The binder covers a surface where two loops lie beside a helix near the C-terminus of a BRCT domain-containing protein from a Candidatus Nealsonbacteria bacterium. It is a nanobody of 123 residues, numbered sequentially rather than by an antibody scheme. All structures and binding outcomes here are computed predictions, with no assay behind them.

Target sequence: MIRNLKKLGLRFKSERQIPKRTFLKGKTFVFTGELAFITRQEAETKVRKLGGHPSSSVSKRTDFVIAGKNPGSKYKKAQKLGVKIISEQEFLNMISKESTGLMPISK

Starting nanobody: QVQLQESGGGLVQPGGSLRLSCAASGDTSGINAVGWYRQAPGHQRELVAVKTTGGIPYYTESVKGRFTISRDNARKMVYLQMNSLKPEDTAVYYCNAPKNRGPGYPEDYDQYWGQGTQVTVSS

Predicted structure:
Amino acid sequence: MIRNLKKLGLRFKSERQIPKRTFLKGKTFVFTGELAFITRQEAETKVRKLGGHPSSSVSKRTDFVIAGKNPGSKYKKAQKLGVKIISEQEFLNMISKESTGLMPISK
Amino acid sequence: QVQLQESGGGLVQPGGSLRLSCAASGDTSGINAVGWYRQAPGHQRELVAVKTTGGIPYYTESVKGRFTISRDNARKMVYLQMNSLKPEDTAVYYCNAPKNRGPGYPEDYDQYWGQGTQVTVSS
């Protein structure tokens, strides 16, 4: 009945949740167009706090382009380069998984 | 073409709870996310929560673990359950819905807002 949690390597930790500061580590984000819920500056700040890199230009190394209303040339460049384009809603859902700290287990 | 109406605000003591409701009427097709904002006197309006269709809700840091947004699409209702209320939560609360004009990217939408409901947290 008695368990030695240190010997089992059990850490009540990141196996069931993603660490906050590394959630977006190595990911590059470009924002284009008008966002409906948050400002572009707020969105970029959230990316930085989660370990990601907001950028002002799109390249083949860009992981996500977040396209709001009336996006400009960055949207078209993302299409040309095959960079993944997501909506603000999809972006907010992505970062909300880190903010809740847990993934649902129910299946 | 969409109207939003909040209700459920009021006066409550610190630590208390309130449930805000937002009723939508009119043509709600193309509404795929709904949000709650709040504005205290002398402050800018700030986002509180967003619920996307099929997604995990987003919350601003100051309300995580205390507030729960939910949506009943059949009744065209959005709710904000507010628990463990603090004086800092005192504000006018607004529901908000961007309505897409058509499918696809880039998105093209109009913003719709309710008139607001007052929440006051005071001993």
């Amino acid at each position: 009945m008695i368990r030695n949690l240190k010997k089992l390597g059990l850490r009540f930790k990141s196996e069931r949740q993603i660490p906050k500061r590394t959630f977006l580590k190595g990911k590059t984000f470009v924002f284009t167009g008008e966002l409906a819920f948050i400002t572009r500056q707020e969105a970029e700040t959230k990316v930085r706090k989660l370990g990601g890199h907001p950028s002002s230009s799109v390249s083949k190394r860009t992981d996500f382009v977040i396209a709001g209303k009336n996006p400009g040339s960055k949207y078209k460049k993302a299409q040309k380069l095959g960079v993944k384009i997501i909506s603000e809603q999809e972006f907010l859902n992505m970062i909300s998984k880190e903010s809740t700290g847990l993934m649902p287990i129910s299946k | 073409q969409v109207q939003l109406q909040e209700s459920g605000g009021g006066l409550v003591q610190p630590g208390g709870s309130l449930r805000l409701s937002c009723a939508a009427s009119g043509d709600t097709s193309g509404i795929n996310a709904v949000g709650w904002y709040r504005q205290a006197p002398g402050h800018q309006r700030e986002l509180v929560a967003v619920k996307t269709t099929g997604g995990i809700p987003y919350y601003t840091e100051s309300v995580k673990g205390r507030f729960t947004i939910s949506r009943d699409n059949a009744r065209k209702m959005v709710y904000l359950q507010m628990n463990s209320l603090k004086p800092e939560d005192t504000a006018v609360y607004y529901c908000n819905a961007p309505k897409n004009r058509g499918p696809g990217y880039p998105e093209d939408y109009d913003q719709y807002w309710g008139q607001g409901t007052q929440v006051t947290v005071s001993s």

Initially, the nanobody's CDR2 lies along the target helix, from Gln89 to Lys97. CDR3 reaches the target loops containing Ala36 and Lys69, while residues from all three CDRs and the framework surround target Phe37. Each variant is made from the best design so far and compared with it, and only improvements are carried forward.

## Val50Ala and Arg101Asp

In the Val50Ala/Arg101Asp variant, predicted recognition of the target is far poorer than in the starting design. Val50, in CDR2, packs against target Phe37 and Leu92, and alanine offers less nonpolar surface. Aspartate would remove the like-charge pairing of CDR3's Arg101 with target Lys69. The variant has no reliable pose, however, and the two effects cannot be separated.

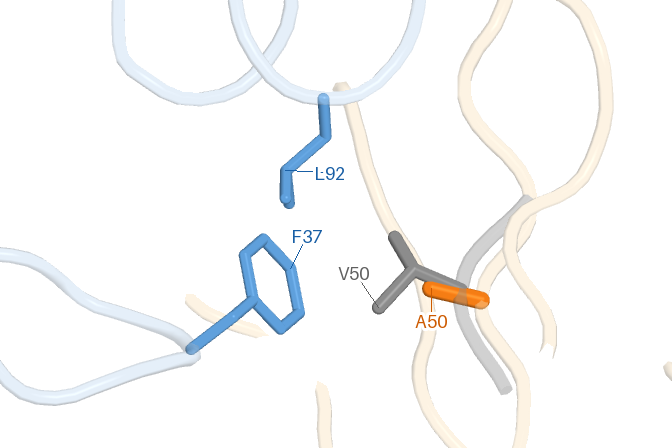
Val50Ala near target Phe37 and Leu92, overlaid on the earlier pose, with the old side chain gray, the new one orange and target residues blue. These views use one predicted model apiece and draw its polar contacts as dashes; the text counts only contacts that most of the models share.

## Pro57Phe, Pro98Phe and Arg101Leu

In the presence of Pro57Phe, Pro98Phe and Arg101Leu, predicted binding appears greatly enhanced, and all three are kept. In CDR3, Phe98 retains proline's contacts with target Ala36 and Phe37, while Leu101 packs on Phe37 in place of an arginine lying near Lys69. In CDR2, Phe57 loses proline's backbone hydrogen bond to target Ser96 and only grazes the helix. The pose shifts, bringing framework Leu47 against target Ile38. Better burial of Phe37 and relief of repulsion are plausible causes, but this variant isolates neither.

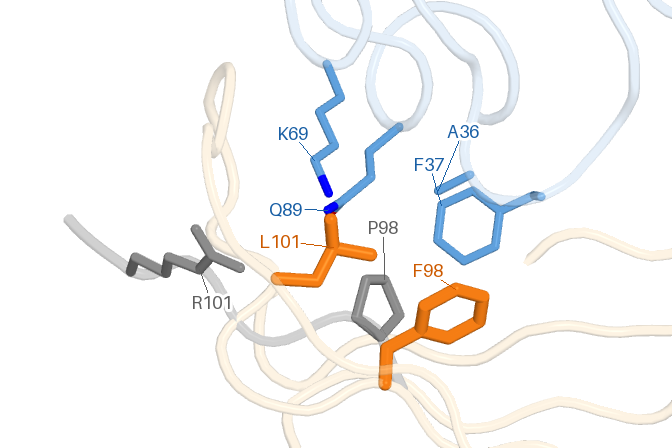
Pro98Phe and Arg101Leu with target Ala36, Phe37, Lys69 and Gln89.

## Tyr105Val

Following Tyr105Val, the binder is predicted to bind more tightly, and valine is retained. In the shifted pose, this CDR3 tyrosine packs on target Ala67, Ile85, Ile86 and Ser87 and hydrogen-bonds to the Ile85 backbone. Valine keeps only the Ala67 contact. The contacts do not explain the gain, although a smaller side chain may let the loop settle more easily.

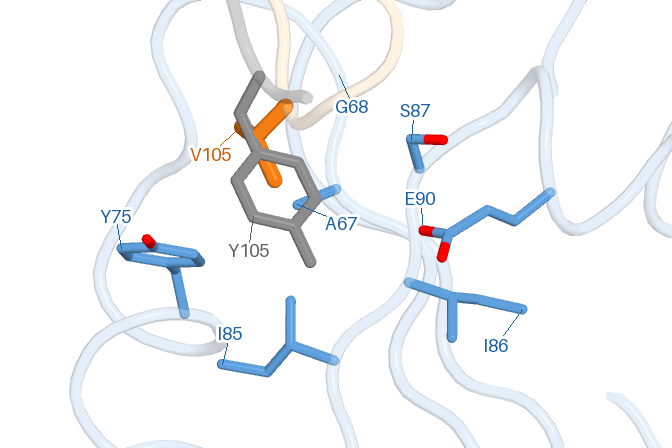
Tyr105Val with target residues including Ala67, Ile85, Ile86 and Ser87.

## Pro106Trp

In the Pro106Trp variant, modelled recognition is poorer than in the best design so far. Pro106, in CDR3, rests on target Gly68 and Lys69. Tryptophan keeps these contacts and adds packing and a hydrogen bond at Ala67. Elsewhere, binder Thr52 leaves target Gln89, and binder Glu61 loses its salt bridge to target Lys20. Proline's rigidity may matter more than the added surface.

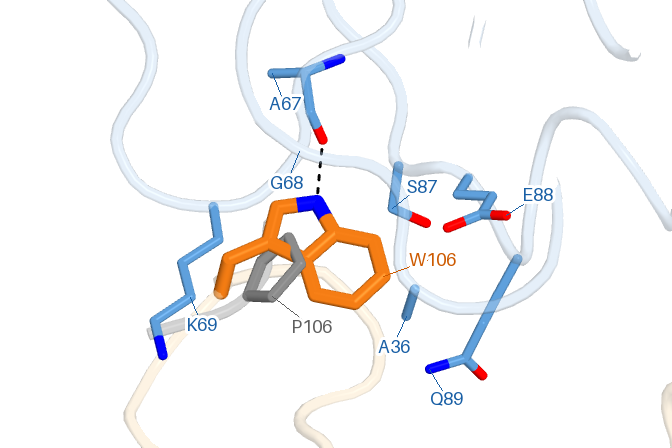
Pro106Trp with target residues including Ala67, Gly68 and Lys69.

## Val50Met and Ile56His

In the presence of Val50Met and Ile56His, computed binding appears enhanced, and both CDR2 replacements are carried forward. Val50 now touches only target Phe37, whereas the longer, flexible methionine also reaches Gln89 and Leu92. His56 keeps isoleucine's contacts with target Gln89 and Asn93 and adds Glu90, a polar setting suited to imidazole.

Binder Phe57 gains a backbone hydrogen bond to target Asn93 and packing on Lys97, and binder Tyr58 meets Ser96, although Val105 leaves target Ala67. Together, the replacements seem to seat CDR2 more fully on the helix.

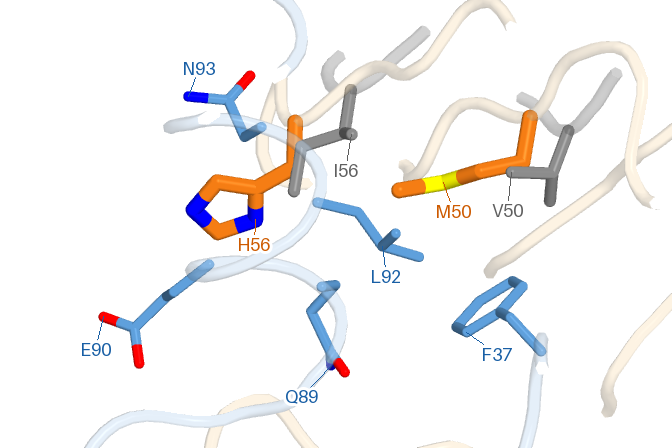
Val50Met and Ile56His with target Phe37, Gln89, Glu90, Leu92 and Asn93.

## His56Ile, Phe57Pro and Phe98Leu

Following His56Ile, Phe57Pro and Phe98Leu, the binder is expected to bind far less tightly. Ile56 and Pro57 only brush the helix that their predecessors pack against, and binder Tyr59 and Lys64 lose hold of target Ser96. Leu98 keeps target Phe37 but not Ala36. Both CDR2 and CDR3 give up contacts, so no single replacement can be blamed.

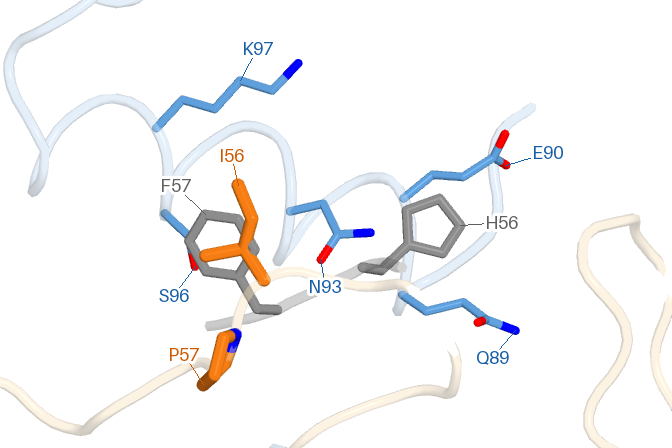
His56Ile and Phe57Pro with target Gln89, Glu90, Asn93, Ser96 and Lys97.

## Gly104Arg and Pro106Asp

In the Gly104Arg/Pro106Asp variant, predicted recognition is poorer. Gly104, in CDR3, scarcely meets the target, whereas arginine hydrogen-bonds to the backbone of target Ala67 and Gly68 and packs on Tyr75. Asp106 trades proline's packing for hydrogen bonds to the backbone of target Lys69 and Glu88, but lies near Glu88's negative charge. Binder Met50 and His56 lose target Gln89, and Leu101 loses Phe37. The new bonds apparently fail to repay these costs.

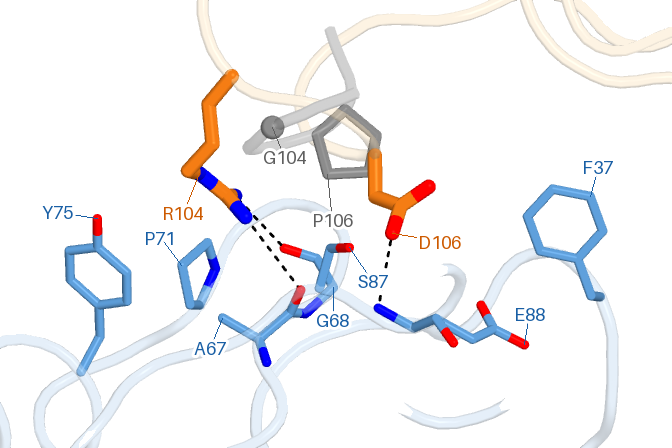
Gly104Arg and Pro106Asp with target residues including Ala67, Gly68, Tyr75 and Glu88.

## Phe57Pro

In the presence of Phe57Pro alone, modelled binding appears greatly diminished. Phe57 packs on target Ser96 and Lys97, and its backbone hydrogen-bonds to Asn93. Proline, with no amide hydrogen and a much smaller ring, only skims Ser96. The pose shifts, and although binder His56 takes up a backbone bond to Asn93, it loses Gln89 and Glu90. Position 57 thus seems to help hold its neighbors in place.

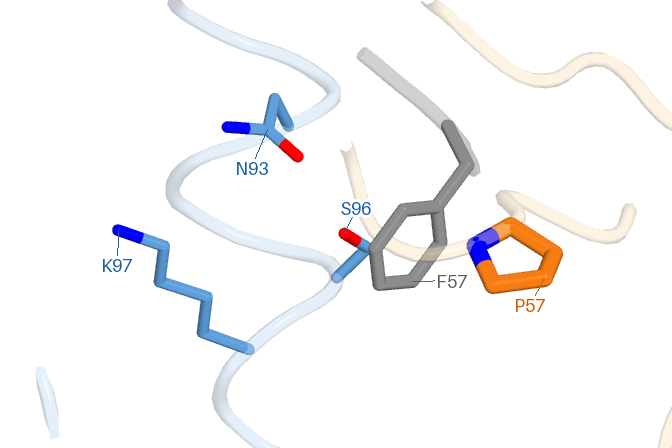
Phe57Pro with target Asn93, Ser96 and Lys97.

## Thr52Asn and Pro106Asp

Following Thr52Asn and Pro106Asp, the binder is predicted to bind far less tightly. Asparagine replaces a compact CDR2 residue resting on target Gln89, and aspartate removes the proline ring from target Gly68 and Lys69. Both changes make packing positions more polar, but no dependable pose emerges to show their effects.

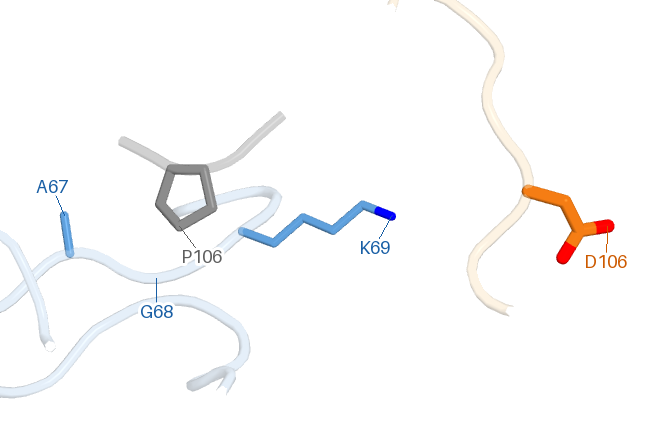
Pro106Asp near target Ala67, Gly68 and Lys69, overlaid on the earlier pose.

## Ala33Thr and Glu107Leu

In the Ala33Thr/Glu107Leu variant, computed recognition is poorer. In CDR1, threonine packs on target Phe37 just as alanine does. In CDR3, position 107 stays at the fringe of target Lys69 with either side chain. Binder His56 loses target Gln89, but the local contacts offer no clear explanation.

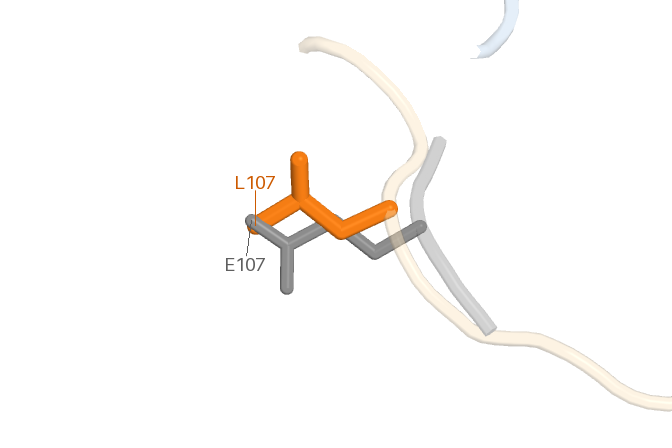
Glu107Leu, with no target residue near enough to be drawn.

## Thr28Ile, Gly55Val and Leu101Arg

In the presence of Thr28Ile, Gly55Val and Leu101Arg, predicted binding appears diminished. Position 28, in CDR1, makes no lasting contact before or after, and position 55, in CDR2, still only grazes target Asn93. Arg101 gives up packing on target Phe37 and approaches Lys69. Binder Gly102 loses its backbone bond to target Gln89, and Val105 leaves Pro71. The arginine is the likeliest cause, though it is not isolated here.

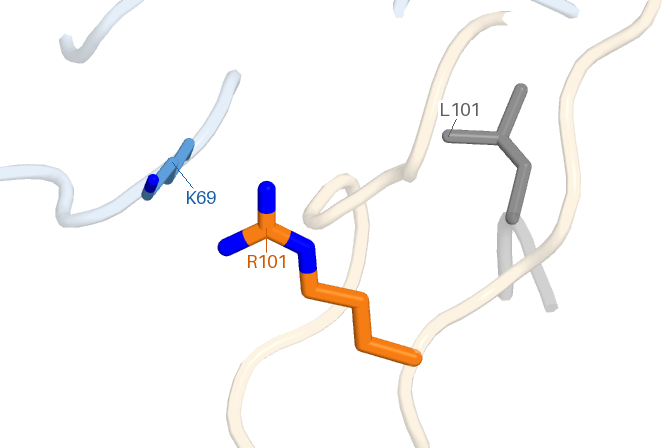
Leu101Arg near target Lys69, with the old binder overlaid on the new pose.

## Leu101Arg

Following Leu101Arg alone, the binder is expected to bind less tightly. Leucine's nonpolar contact with target Phe37 again gives way to a positive charge near Lys69. The pose shifts, binder Gly102 loses target Gln89, and Val105 loses Pro71 and Tyr75, though Tyr109 gains a hydrogen bond to Gln89. This supports a contribution from Leu101 to the earlier three-residue gain, probably through both packing and removal of charge.

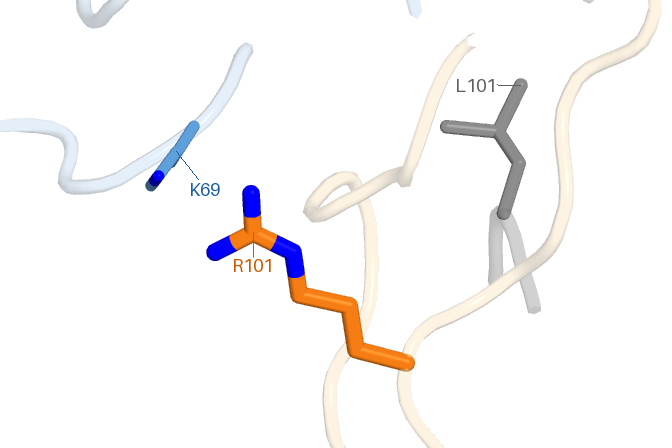
The single replacement Leu101Arg beside target Lys69, with the old binder overlaid on the new pose.

## Thr52Lys

In the Thr52Lys variant, predicted recognition is far poorer. Lysine still packs on target Gln89, but binder His56 loses Gln89 and Glu90, and binder Ala33 loses target Phe37. A long, charged side chain probably fits badly here and displaces nearby residues.

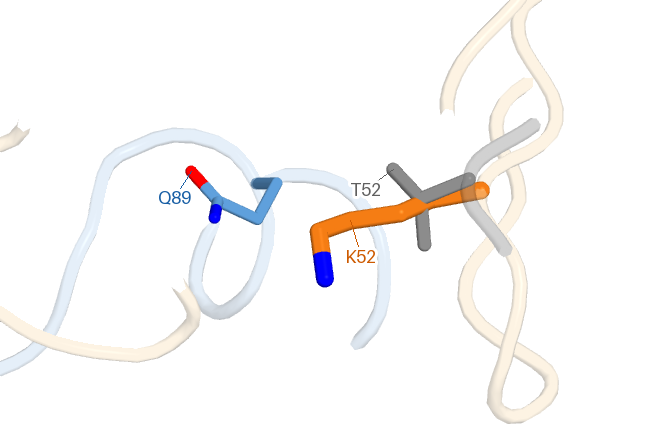
Thr52Lys with target Gln89.

## Leu101Asn, Pro103Leu and Asp108Tyr

In the presence of Leu101Asn, Pro103Leu and Asp108Tyr, modelled binding appears greatly diminished. Asparagine is a polar substitute for the leucine on target Phe37. Pro103 and Asp108 lie at the edge of the interface, near target Gln89 and Lys69 respectively, and may help shape CDR3. With no trustworthy pose, the cause remains open.

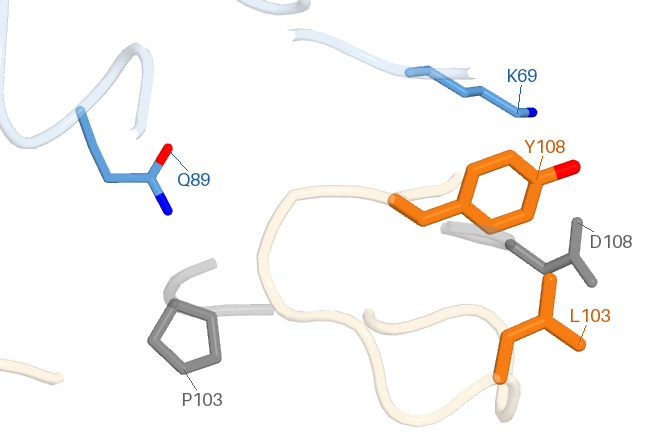
Pro103Leu and Asp108Tyr near target Lys69 and Gln89, overlaid on the earlier pose.

## Leu101Thr and Tyr109Phe

Following Leu101Thr and Tyr109Phe, the binder is predicted to bind far less tightly. The shorter Thr101 leaves target Phe37, and its backbone bonds to Gln89. Phe109, also in CDR3, keeps tyrosine's packing on target Ala36 and adds Lys69. Binder His56, Lys64 and Pro106 lose target Gln89, Ser96 and Gly68, respectively. Uncovering Phe37 may contribute, but the missing tyrosine hydroxyl could also matter.

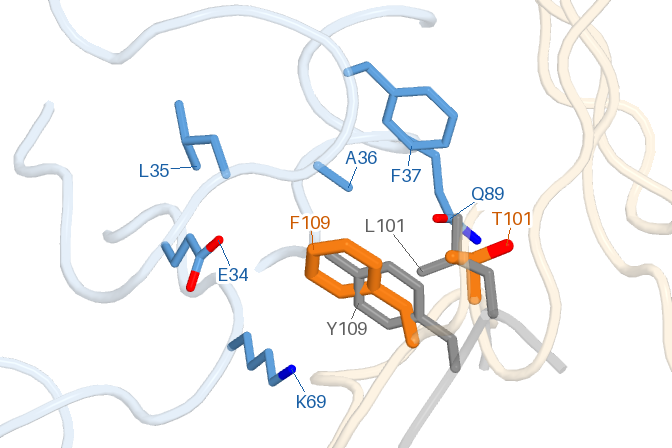
Leu101Thr and Tyr109Phe with target residues including Ala36, Phe37, Lys69 and Gln89.

## Phe57His and Phe98Arg

In the Phe57His/Phe98Arg variant, computed recognition is far poorer. Histidine puts a more polar ring where phenylalanine meets target Ser96 and Lys97, and arginine brings charge to the position covering target Ala36 and Phe37. Either could disrupt packing, but the pose is too uncertain to tell.

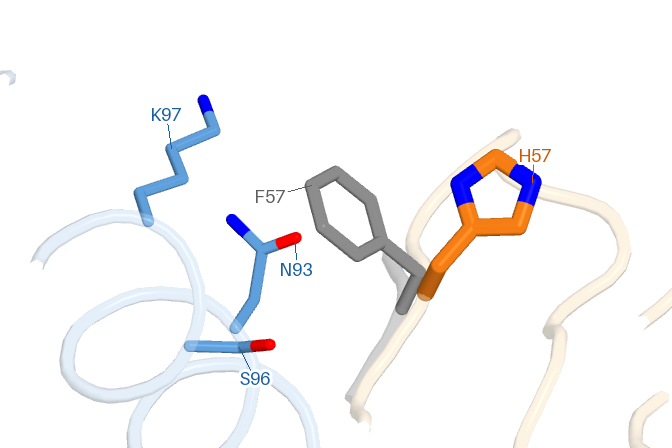
Phe57His near target Asn93, Ser96 and Lys97, overlaid on the earlier pose.

## Phe57Ile, Tyr58Gly and Leu101Tyr

In the presence of Phe57Ile, Tyr58Gly and Leu101Tyr, predicted binding appears greatly diminished. Tyr58 hydrogen-bonds to target Lys46 and packs on Leu92, Ile95 and Ser96, which glycine cannot reproduce. The binder adopts a different pose, with Gly58 just brushing target Phe37 and neither Ile57 nor Tyr101 in stable contact. Losing adjacent aromatic rings probably releases CDR2 from the helix.

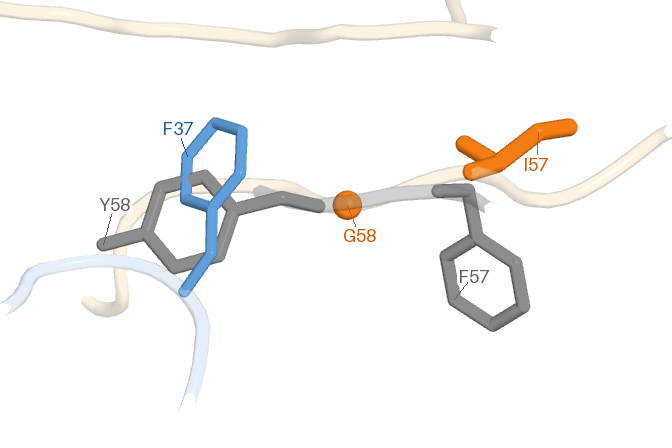
Phe57Ile and Tyr58Gly with target Phe37, the old binder overlaid on the new pose.

## Tyr58Asn, Leu101Ile and Gly104Asn

Following Tyr58Asn, Leu101Ile and Gly104Asn, the binder is expected to bind far less tightly. Asn58 lacks the ring that covers target Leu92 and Ile95, Ile101 branches differently from the leucine on target Phe37, and Asn104 replaces a flexible glycine near target Ser87. No convincing pose is found, so their contributions are unresolved.

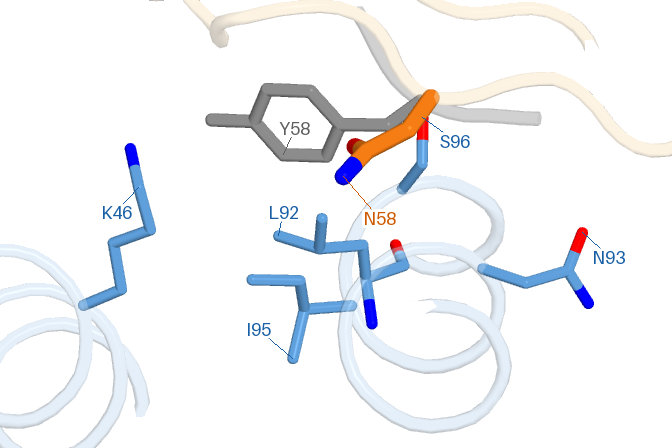
Tyr58Asn near target Lys46, Leu92, Asn93, Ile95 and Ser96, overlaid on the earlier pose.

## The resulting design

The best design overall carries Val50Met, Ile56His, Pro57Phe, Pro98Phe, Arg101Leu and Tyr105Val. Its interface is modelled with confidence, and its predicted binding is far better than that of the starting nanobody.

Final nanobody: QVQLQESGGGLVQPGGSLRLSCAASGDTSGINAVGWYRQAPGHQRELVAMKTTGGHFYYTESVKGRFTISRDNARKMVYLQMNSLKPEDTAVYYCNAFKNLGPGVPEDYDQYWGQGTQVTVSS

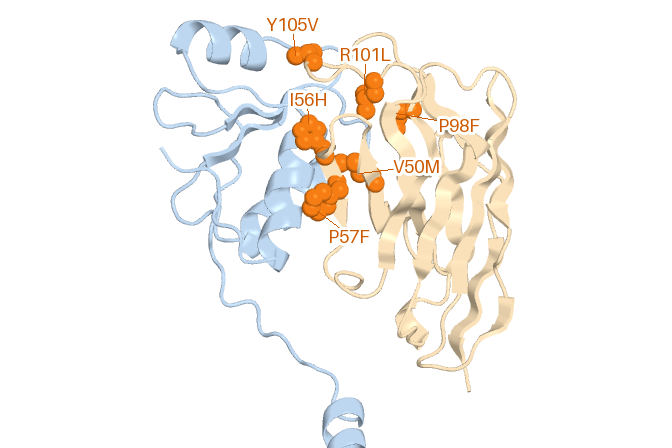
The final complex, with the target pale blue, the binder pale orange and the side chains that differ from the start as orange spheres.

The predictions favor a nonpolar enclosure for target Phe37, formed by binder Ala33, Met50, Phe98 and Leu101, with framework Tyr37 bonding to its backbone. Along the target helix, they favor a compact threonine at binder position 52, histidine at 56 beside target Gln89, Glu90 and Asn93, and aromatic rings at 57 and 58 covering Leu92, Ile95, Ser96 and Lys97. Around target Gly68, Lys69, Pro71 and Tyr75, modest side chains, valine at binder position 105 and proline at 106, fare best.

Single replacements support the preferences at binder positions 52, 57, 101, 105 and 106, while the others rest on contacts and combined changes. The predictions argue against lysine at 52, proline at 57, arginine at 101 near target Lys69, and large aromatics at 105 or 106. They also disfavor new CDR3 hydrogen bonds that come at the expense of packing on the target's Phe37 and helix.